Substitutions in a minibinder designed against a Dysgonomonas GIN domain protein

The target is a putative auto-transporter adhesin head GIN domain-containing protein from Dysgonomonas.

Target sequence: MRNIFTLILIILSLIMTQAQSSFRQLSLSGFKVNLTPSETPSIHLDDSVGIERVVEDGILEIRVLDQTGRVPKSEITIYTDQLNYLSLHNCQLEMASPIIADSLTIVTASSFGTLKINSDYLSVNIGAGSNFKIEGETKFYDCAVGAGSTLQSKNLLAEKATVNAMGYSNLSLNAKEIIKSKVENTNVKNYYE

Starting binder sequence: DRRRYDARLRTFRNARGRRVLVTQAYDFDRGTYEFMYRSPDGEVVFATSPDGTDPRVERLLRR

This is the structural model for those sequences.
Amino acid sequence: MRNIFTLILIILSLIMTQAQSSFRQLSLSGFKVNLTPSETPSIHLDDSVGIERVVEDGILEIRVLDQTGRVPKSEITIYTDQLNYLSLHNCQLEMASPIIADSLTIVTASSFGTLKINSDYLSVNIGAGSNFKIEGETKFYDCAVGAGSTLQSKNLLAEKATVNAMGYSNLSLNAKEIIKSKVENTNVKNYYE
Amino acid sequence: DRRRYDARLRTFRNARGRRVLVTQAYDFDRGTYEFMYRSPDGEVVFATSPDGTDPRVERLLRR
């Protein structure tokens, strides 16, 4: 009797642990974020007090509950090479090494930092007063910048790009071909030579 | 350096229960809200609203 319940609990615990360690979609709020490529995904928090953690719609959400001040103070380190979705709210992103991915989608609000990536597809929504630099290479660059944001991606070598830039923003990119463009009240410069 | 926007990332659920992420910012200089989101068909939508509502966001949530 006890051995059967113990096995069930162990199996359930292993399943829950596997889900956390195999995350592909991540949403972070209120962190200094260190994102590091790794074949063994893991998440490191210095202190978990005042931090909410929930999975919703297959997205692992981690949020600082008390976000006072302009600069995030809580640190989180994300080890992964499997990420295909990243949402940042009130975050600072730092990377020492590029992520290599087939596809990545990034959505930001009130965030800043640098993304380093080599991918086949990169989709970004840089919004709500965000300030980002993106470096690396991609085949298809789908960029959207709005609501007073700055996106500096002249060091992101793109073969093809789609541009959506509005809301008194600033966008720089480096694309061999811009296949679609919608620009309003925003400075856009393509550095491709 | 002076903040022009008060910004947040908003989450809505559409009629099928899927999450739709909307960046919302209040532009203090213009006195209006600005929205940016990606529709289910992949189109990037920008909108402004004086009261923080947007019929296009509401239609998205119904799809």

All structures and binding changes described here are computational predictions, not measurements.

Trial 1 makes D1→W/R38→F in a loop and strand 3 of the binder. The starting design, which serves as the reference, cannot be placed reliably on the target, so neither old residue has known contacts. The variant ranks lower. Its placement is also uncertain, leaving no structural explanation for why exchanging these charges for aromatic rings is disfavored.

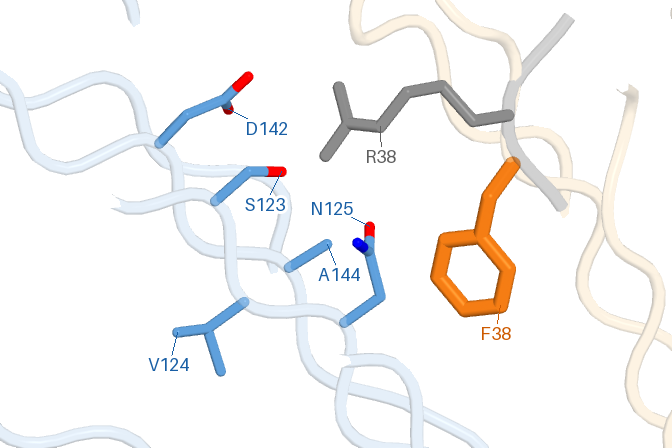
Binder R38→F near target S123, N125 and D142, with the old side chain in gray, the new one in orange and target residues in blue. Dashes in these pictures mark polar contacts in a single prediction; the text goes by what most predictions agree on, which may be fewer bonds.

Trial 2 introduces Q24→L/M36→I in strands 2 and 3, again without known partners for the old residues. Predicted binding is reduced. These aliphatic replacements yield no dependable binding mode, and the starting design remains the reference.

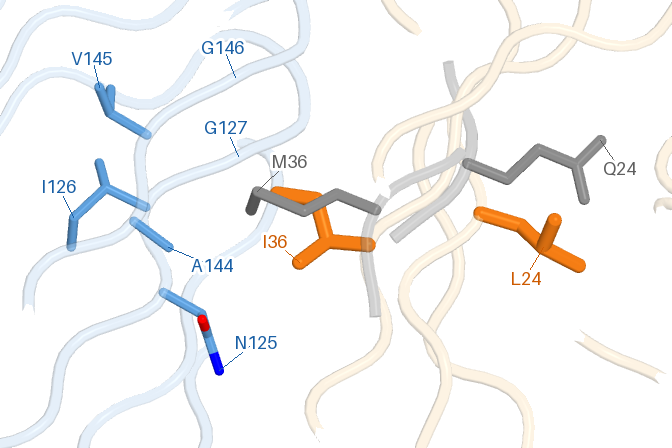
Binder M36→I and Q24→L, with target N125 to G127 and A144 to G146.

Trial 3 combines R3→M/R30→M/E43→Q/F46→Y, the first two in loops and the others in strand 4, on the same unplaced binder. This set, which removes three charges, is expected to hurt. The complex stays unresolved, so no individual substitution can be blamed.

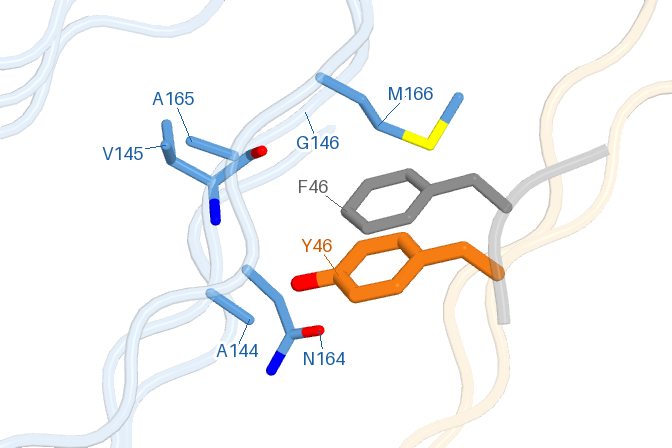
Binder F46→Y, with target A144 to G146 and N164 to M166.

Trial 4 pairs L21→V/F46→Y in strands 2 and 4, where the original contacts are likewise unknown. The modelled interface improves, and the variant becomes the reference. The binder now has a defined position, with Y46 against target M166 and G167, and V21 grazing target Y85 and V107. The shorter side chain at 21 may fit more easily, and the tyrosine offers a broad ring with a polar tip. Since F46→Y also appears in trial 3, its value may depend on the accompanying substitutions.

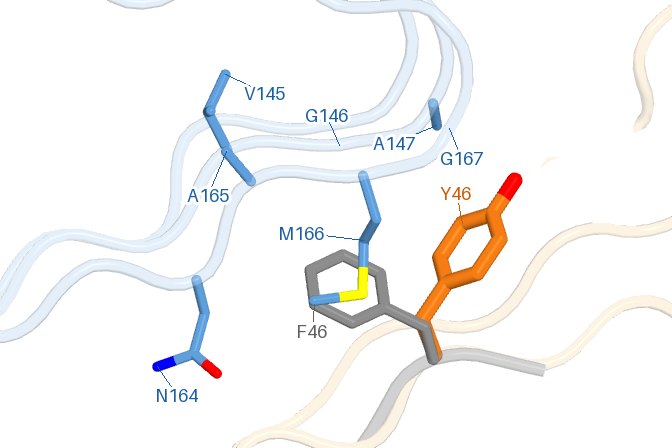
Binder F46→Y, with target residues including A147, M166 and G167.

Trial 5 makes Y5→F/R19→Y/R38→K/Y46→F. In strand 1, binder Y5 lies over target A128, G129, A147 and G148 and hydrogen-bonds to the A147 backbone. R19, in strand 2, hydrogen-bonds to target Q25 and rests on I59. R38 forms a salt bridge with target D142, and Y46 covers target M166 and G167. The variant ranks lower and loses its defined placement. Removal of the tyrosine hydroxyls or the R19 charge could contribute, but the effects cannot be separated.

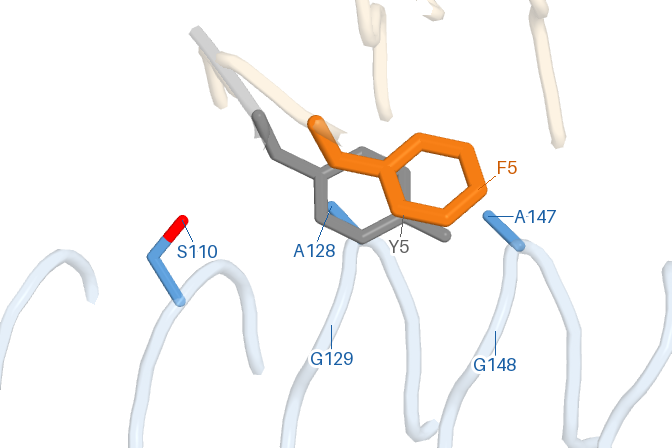
Binder Y5→F, with target S110, A128, G129, A147 and G148.

Trial 6 introduces Y5→F/A7→V/R13→T/Y46→R. The tyrosines have the contacts just described. Along strand 1, binder A7 makes a backbone hydrogen bond to target H89, and R13 forms a salt bridge with target D57. The modelled interface deteriorates sharply, and no reliable arrangement remains. Threonine cannot preserve the salt bridge, valine may crowd the backbone contact, and both tyrosines are gone. Any of these could matter.

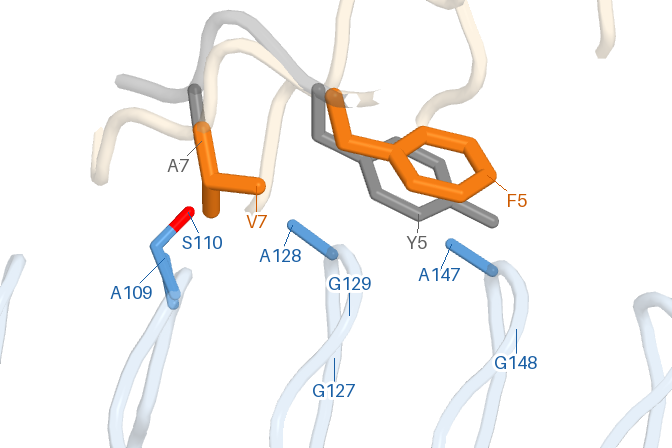
Binder Y5→F and A7→V, with the variant laid onto the earlier design's pose beside target A109, S110, A128 and A147.

Trial 7 is the single substitution T23→I in strand 2, where the threonine touches target G127. Predicted binding is improved, and I23 is carried forward. Isoleucine keeps that contact and also reaches target V107 and N125. Elsewhere, binder L9 meets target S87, and R19 gains a hydrogen bond to the target D57 backbone. Isoleucine retains the β-branching that suits a strand, and its extra nonpolar bulk probably fills the space beside the target valine better.

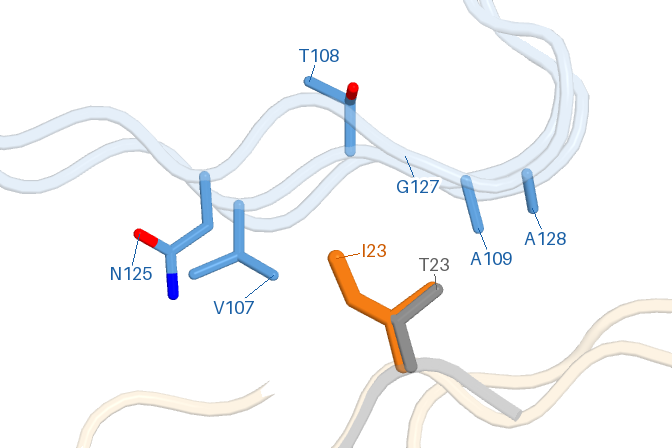
Binder T23→I, with target residues including V107, N125 and G127.

Trial 8 makes V21→M, replacing a residue in light contact with target Y85 and V107. The substitution is expected to hurt, so valine stays. Methionine sits against target V107 but gains no new partner. The position may favor a compact, β-branched residue over a long, flexible one, although the contacts alone do not explain the loss.

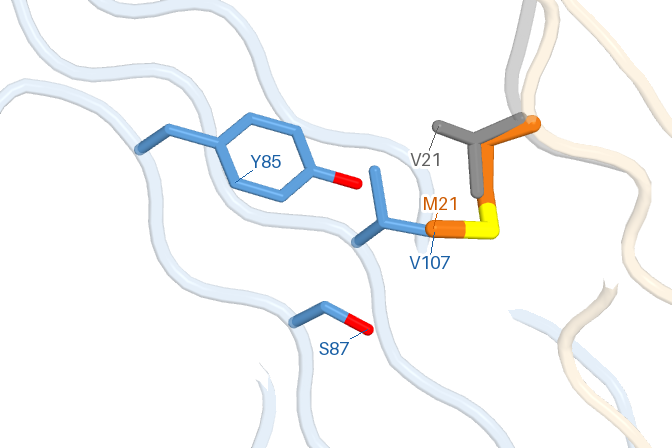
Binder V21→M, with target Y85, S87 and V107.

Trial 9 combines A7→S/M36→Q. Binder A7 has its backbone hydrogen bond to target H89, while M36 lies against target N125, A144, V145 and G146. The pair ranks higher and enters the reference. S7 keeps the backbone bond and adds a hydrogen bond to target S110. Q36 stays against target G146 and hydrogen-bonds to N125 and the I126 backbone, while binder R38 gives up its hydrogen bond to target N125. Both new side chains plausibly satisfy polar groups that the old ones could not, though their separate contributions are unknown.

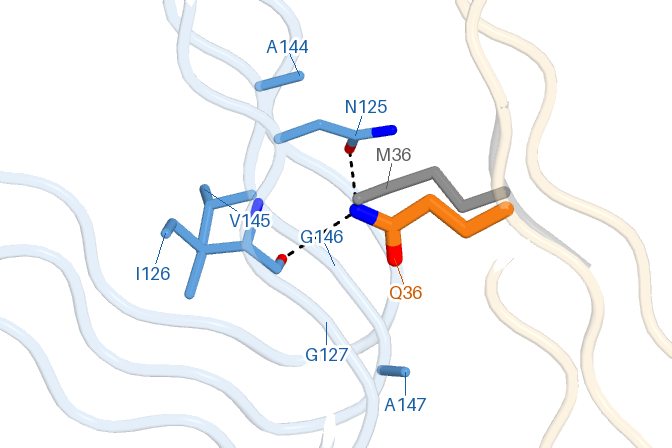
Binder M36→Q, with target residues including N125, I126 and G146.

Trial 10 introduces A25→V/R30→K. Binder A25, in strand 2, touches target A128, and the loop residue R30 leans on target Y168. Predicted binding is reduced. V25 still touches target A128, but K30 has no persistent partner. Binder V44 also loses target M166, and Y46 loses target A147 and G167. Lysine lacks the flat guanidinium group that can lie against an aromatic ring, and the larger valine may push neighboring strands away from the target.

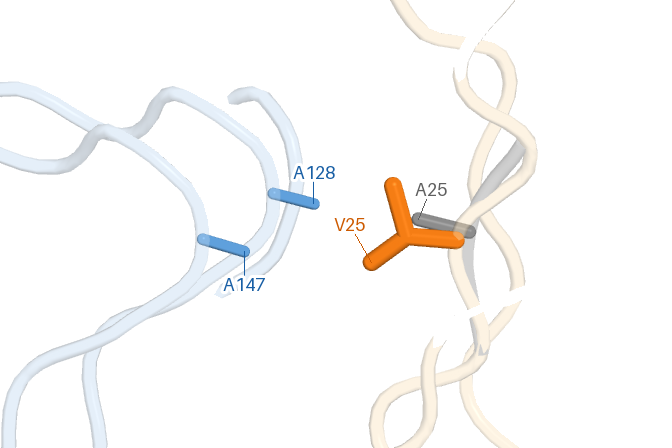
Binder A25→V, with target A128 and A147.

Trial 11 makes R38→K/Y46→K. Binder R38 pairs with target D142, and Y46 spans target A147, M166 and G167. The modelled interface deteriorates. K38 preserves the salt bridge and adds hydrogen bonds to target S123 and the V124 and D142 backbones, whereas K46 retains only target M166. Loss of the ring's coverage is the likelier cause, although neither substitution is tested alone.

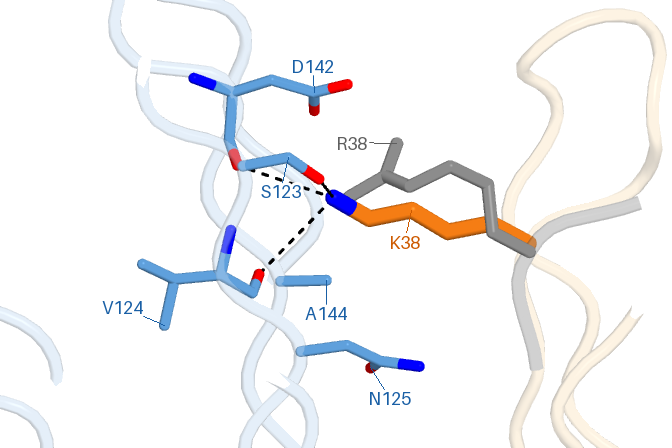
Binder R38→K, with target residues including S123, V124 and D142.

Trial 12 pairs R3→F/E58→Q. Binder R3 rests against target N90 and hydrogen-bonds to it, while E58, in the helix, has no lasting contact with the target. The variant ranks far lower. The binder adopts a different pose, with F3 beside target N164, K180 and K182 and Q58 still uninvolved. This suggests that the polar contact at position 3 helps orient the binder, though an indirect effect of Q58 is not excluded.

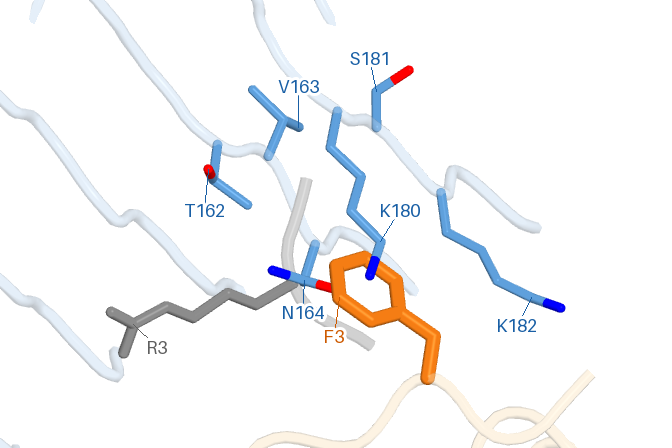
Binder R3→F, with the old binder laid onto the new pose beside target N164, K180 and K182.

Trial 13 combines L9→M/R13→N/R19→H/V21→M. In strand 1, binder L9 touches target S87, H89 and A109, and V21 touches target V107. Both arginines form salt bridges with target D57, and R19 also engages its backbone, Q25 and I59. Predicted binding is greatly reduced. M9 contacts target H89, V107, T108 and A109, and M21 keeps V107. N13 hydrogen-bonds to the target D57 backbone and H19 retains target Q25 and I59, but both salt bridges disappear. Contacts also shift nearby, with binder I23 and Q36 losing target N125 and R38 regaining it. The lost charge pairing probably adds to the penalty already seen for M21.

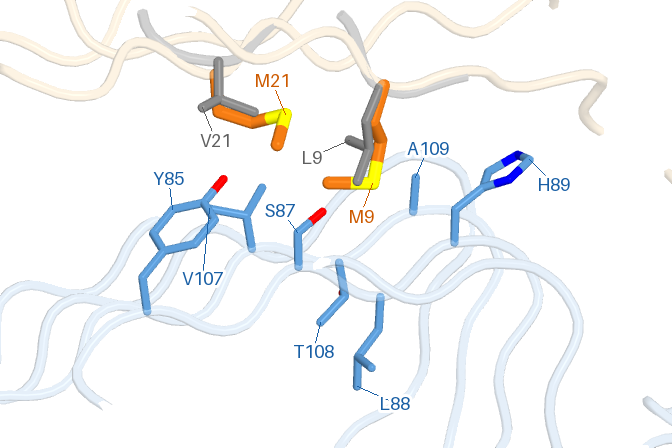
Binder L9→M and V21→M, with target residues including S87, H89, V107 and A109.

Trial 14 makes R38→S alone, at the residue paired with target D142. The modelled interface deteriorates. Serine makes no consistent contact, and binder V44 loses target M166, although Q36 gains a hydrogen bond to the target G146 backbone. A short, neutral side chain cannot replace the salt bridge, which suggests that position 38 needs both reach and positive charge.

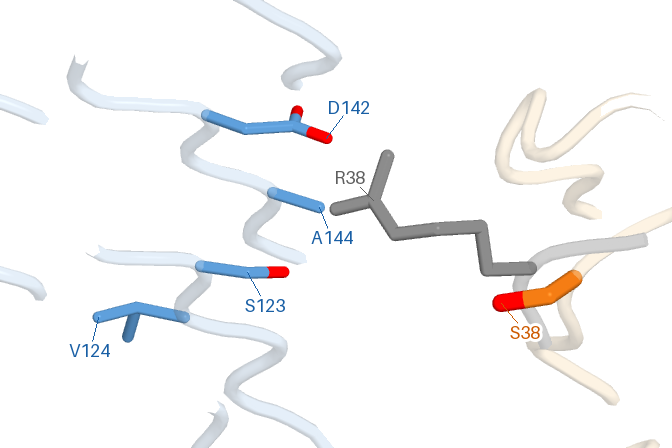
Binder R38→S, with target S123, V124, D142 and A144.

Trial 15 introduces L9→I/R38→K/V44→N/G52→P. Binder L9 touches target S87, H89 and A109, and R38 pairs with target D142. V44, in strand 4, lies against target A144, N164 and M166, while the loop residue G52 has no regular partner. The variant ranks higher and becomes the reference. I9 contacts target V107, T108 and A109, and K38 keeps the salt bridge. N44 hydrogen-bonds to target D142 while staying against A144 and N164. Binder E43 gains a salt bridge with target K180, and Q36 bonds to the target G146 backbone, though Y46 loses target A147. The added polar pairing may account for the gain, and P52, still without contacts, may stiffen its loop. No single substitution can take the credit.

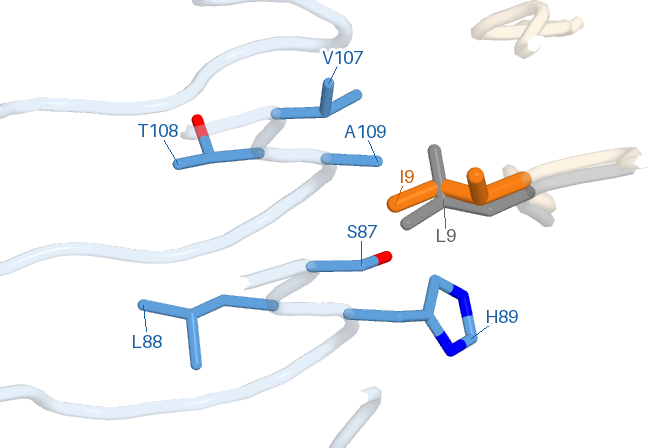
Binder L9→I, with target residues including S87, H89, V107, T108 and A109.

The best design overall is that of trial 15, carrying A7→S/L9→I/L21→V/T23→I/M36→Q/R38→K/V44→N/F46→Y/G52→P. It ranks far higher than the starting design, and its interface is predicted with confidence.

Final binder sequence: DRRRYDSRIRTFRNARGRRVVVIQAYDFDRGTYEFQYKSPDGENVYATSPDPTDPRVERLLRR

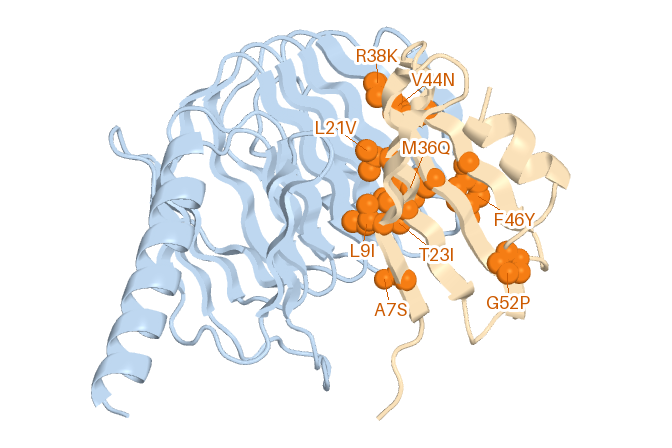
The final complex, with the target in pale blue, the binder in pale orange and side chains that differ from the start as orange spheres.

The predictions favor a binder sheet with branched aliphatic residues at positions 9, 21 and 23 around target V107. The clearest evidence is for isoleucine over threonine at 23 and valine over methionine at 21. Tyrosines at binder positions 5 and 46 cover the target's alanine- and glycine-rich loops and M166, with a small residue at 25 against target A128. Hydrogen-bonding side chains appear to suit binder positions 7, 36 and 44, facing target H89 and S110, N125 and its neighboring backbone, and D142, respectively.

The favored charges are binder arginines at 13 and 19 for target D57, and arginine or lysine at 38 for target D142. Binder R3 and R30 engage target N90 and Y168, while D1 and E43 pair with target R70 and K180. The predictions argue against methionine at 21 and serine at 38. More tentatively, because these substitutions occur only in combination, they disfavor replacing either tyrosine, enlarging residue 25 to valine, or removing the arginines at 3, 13, 19 and 30.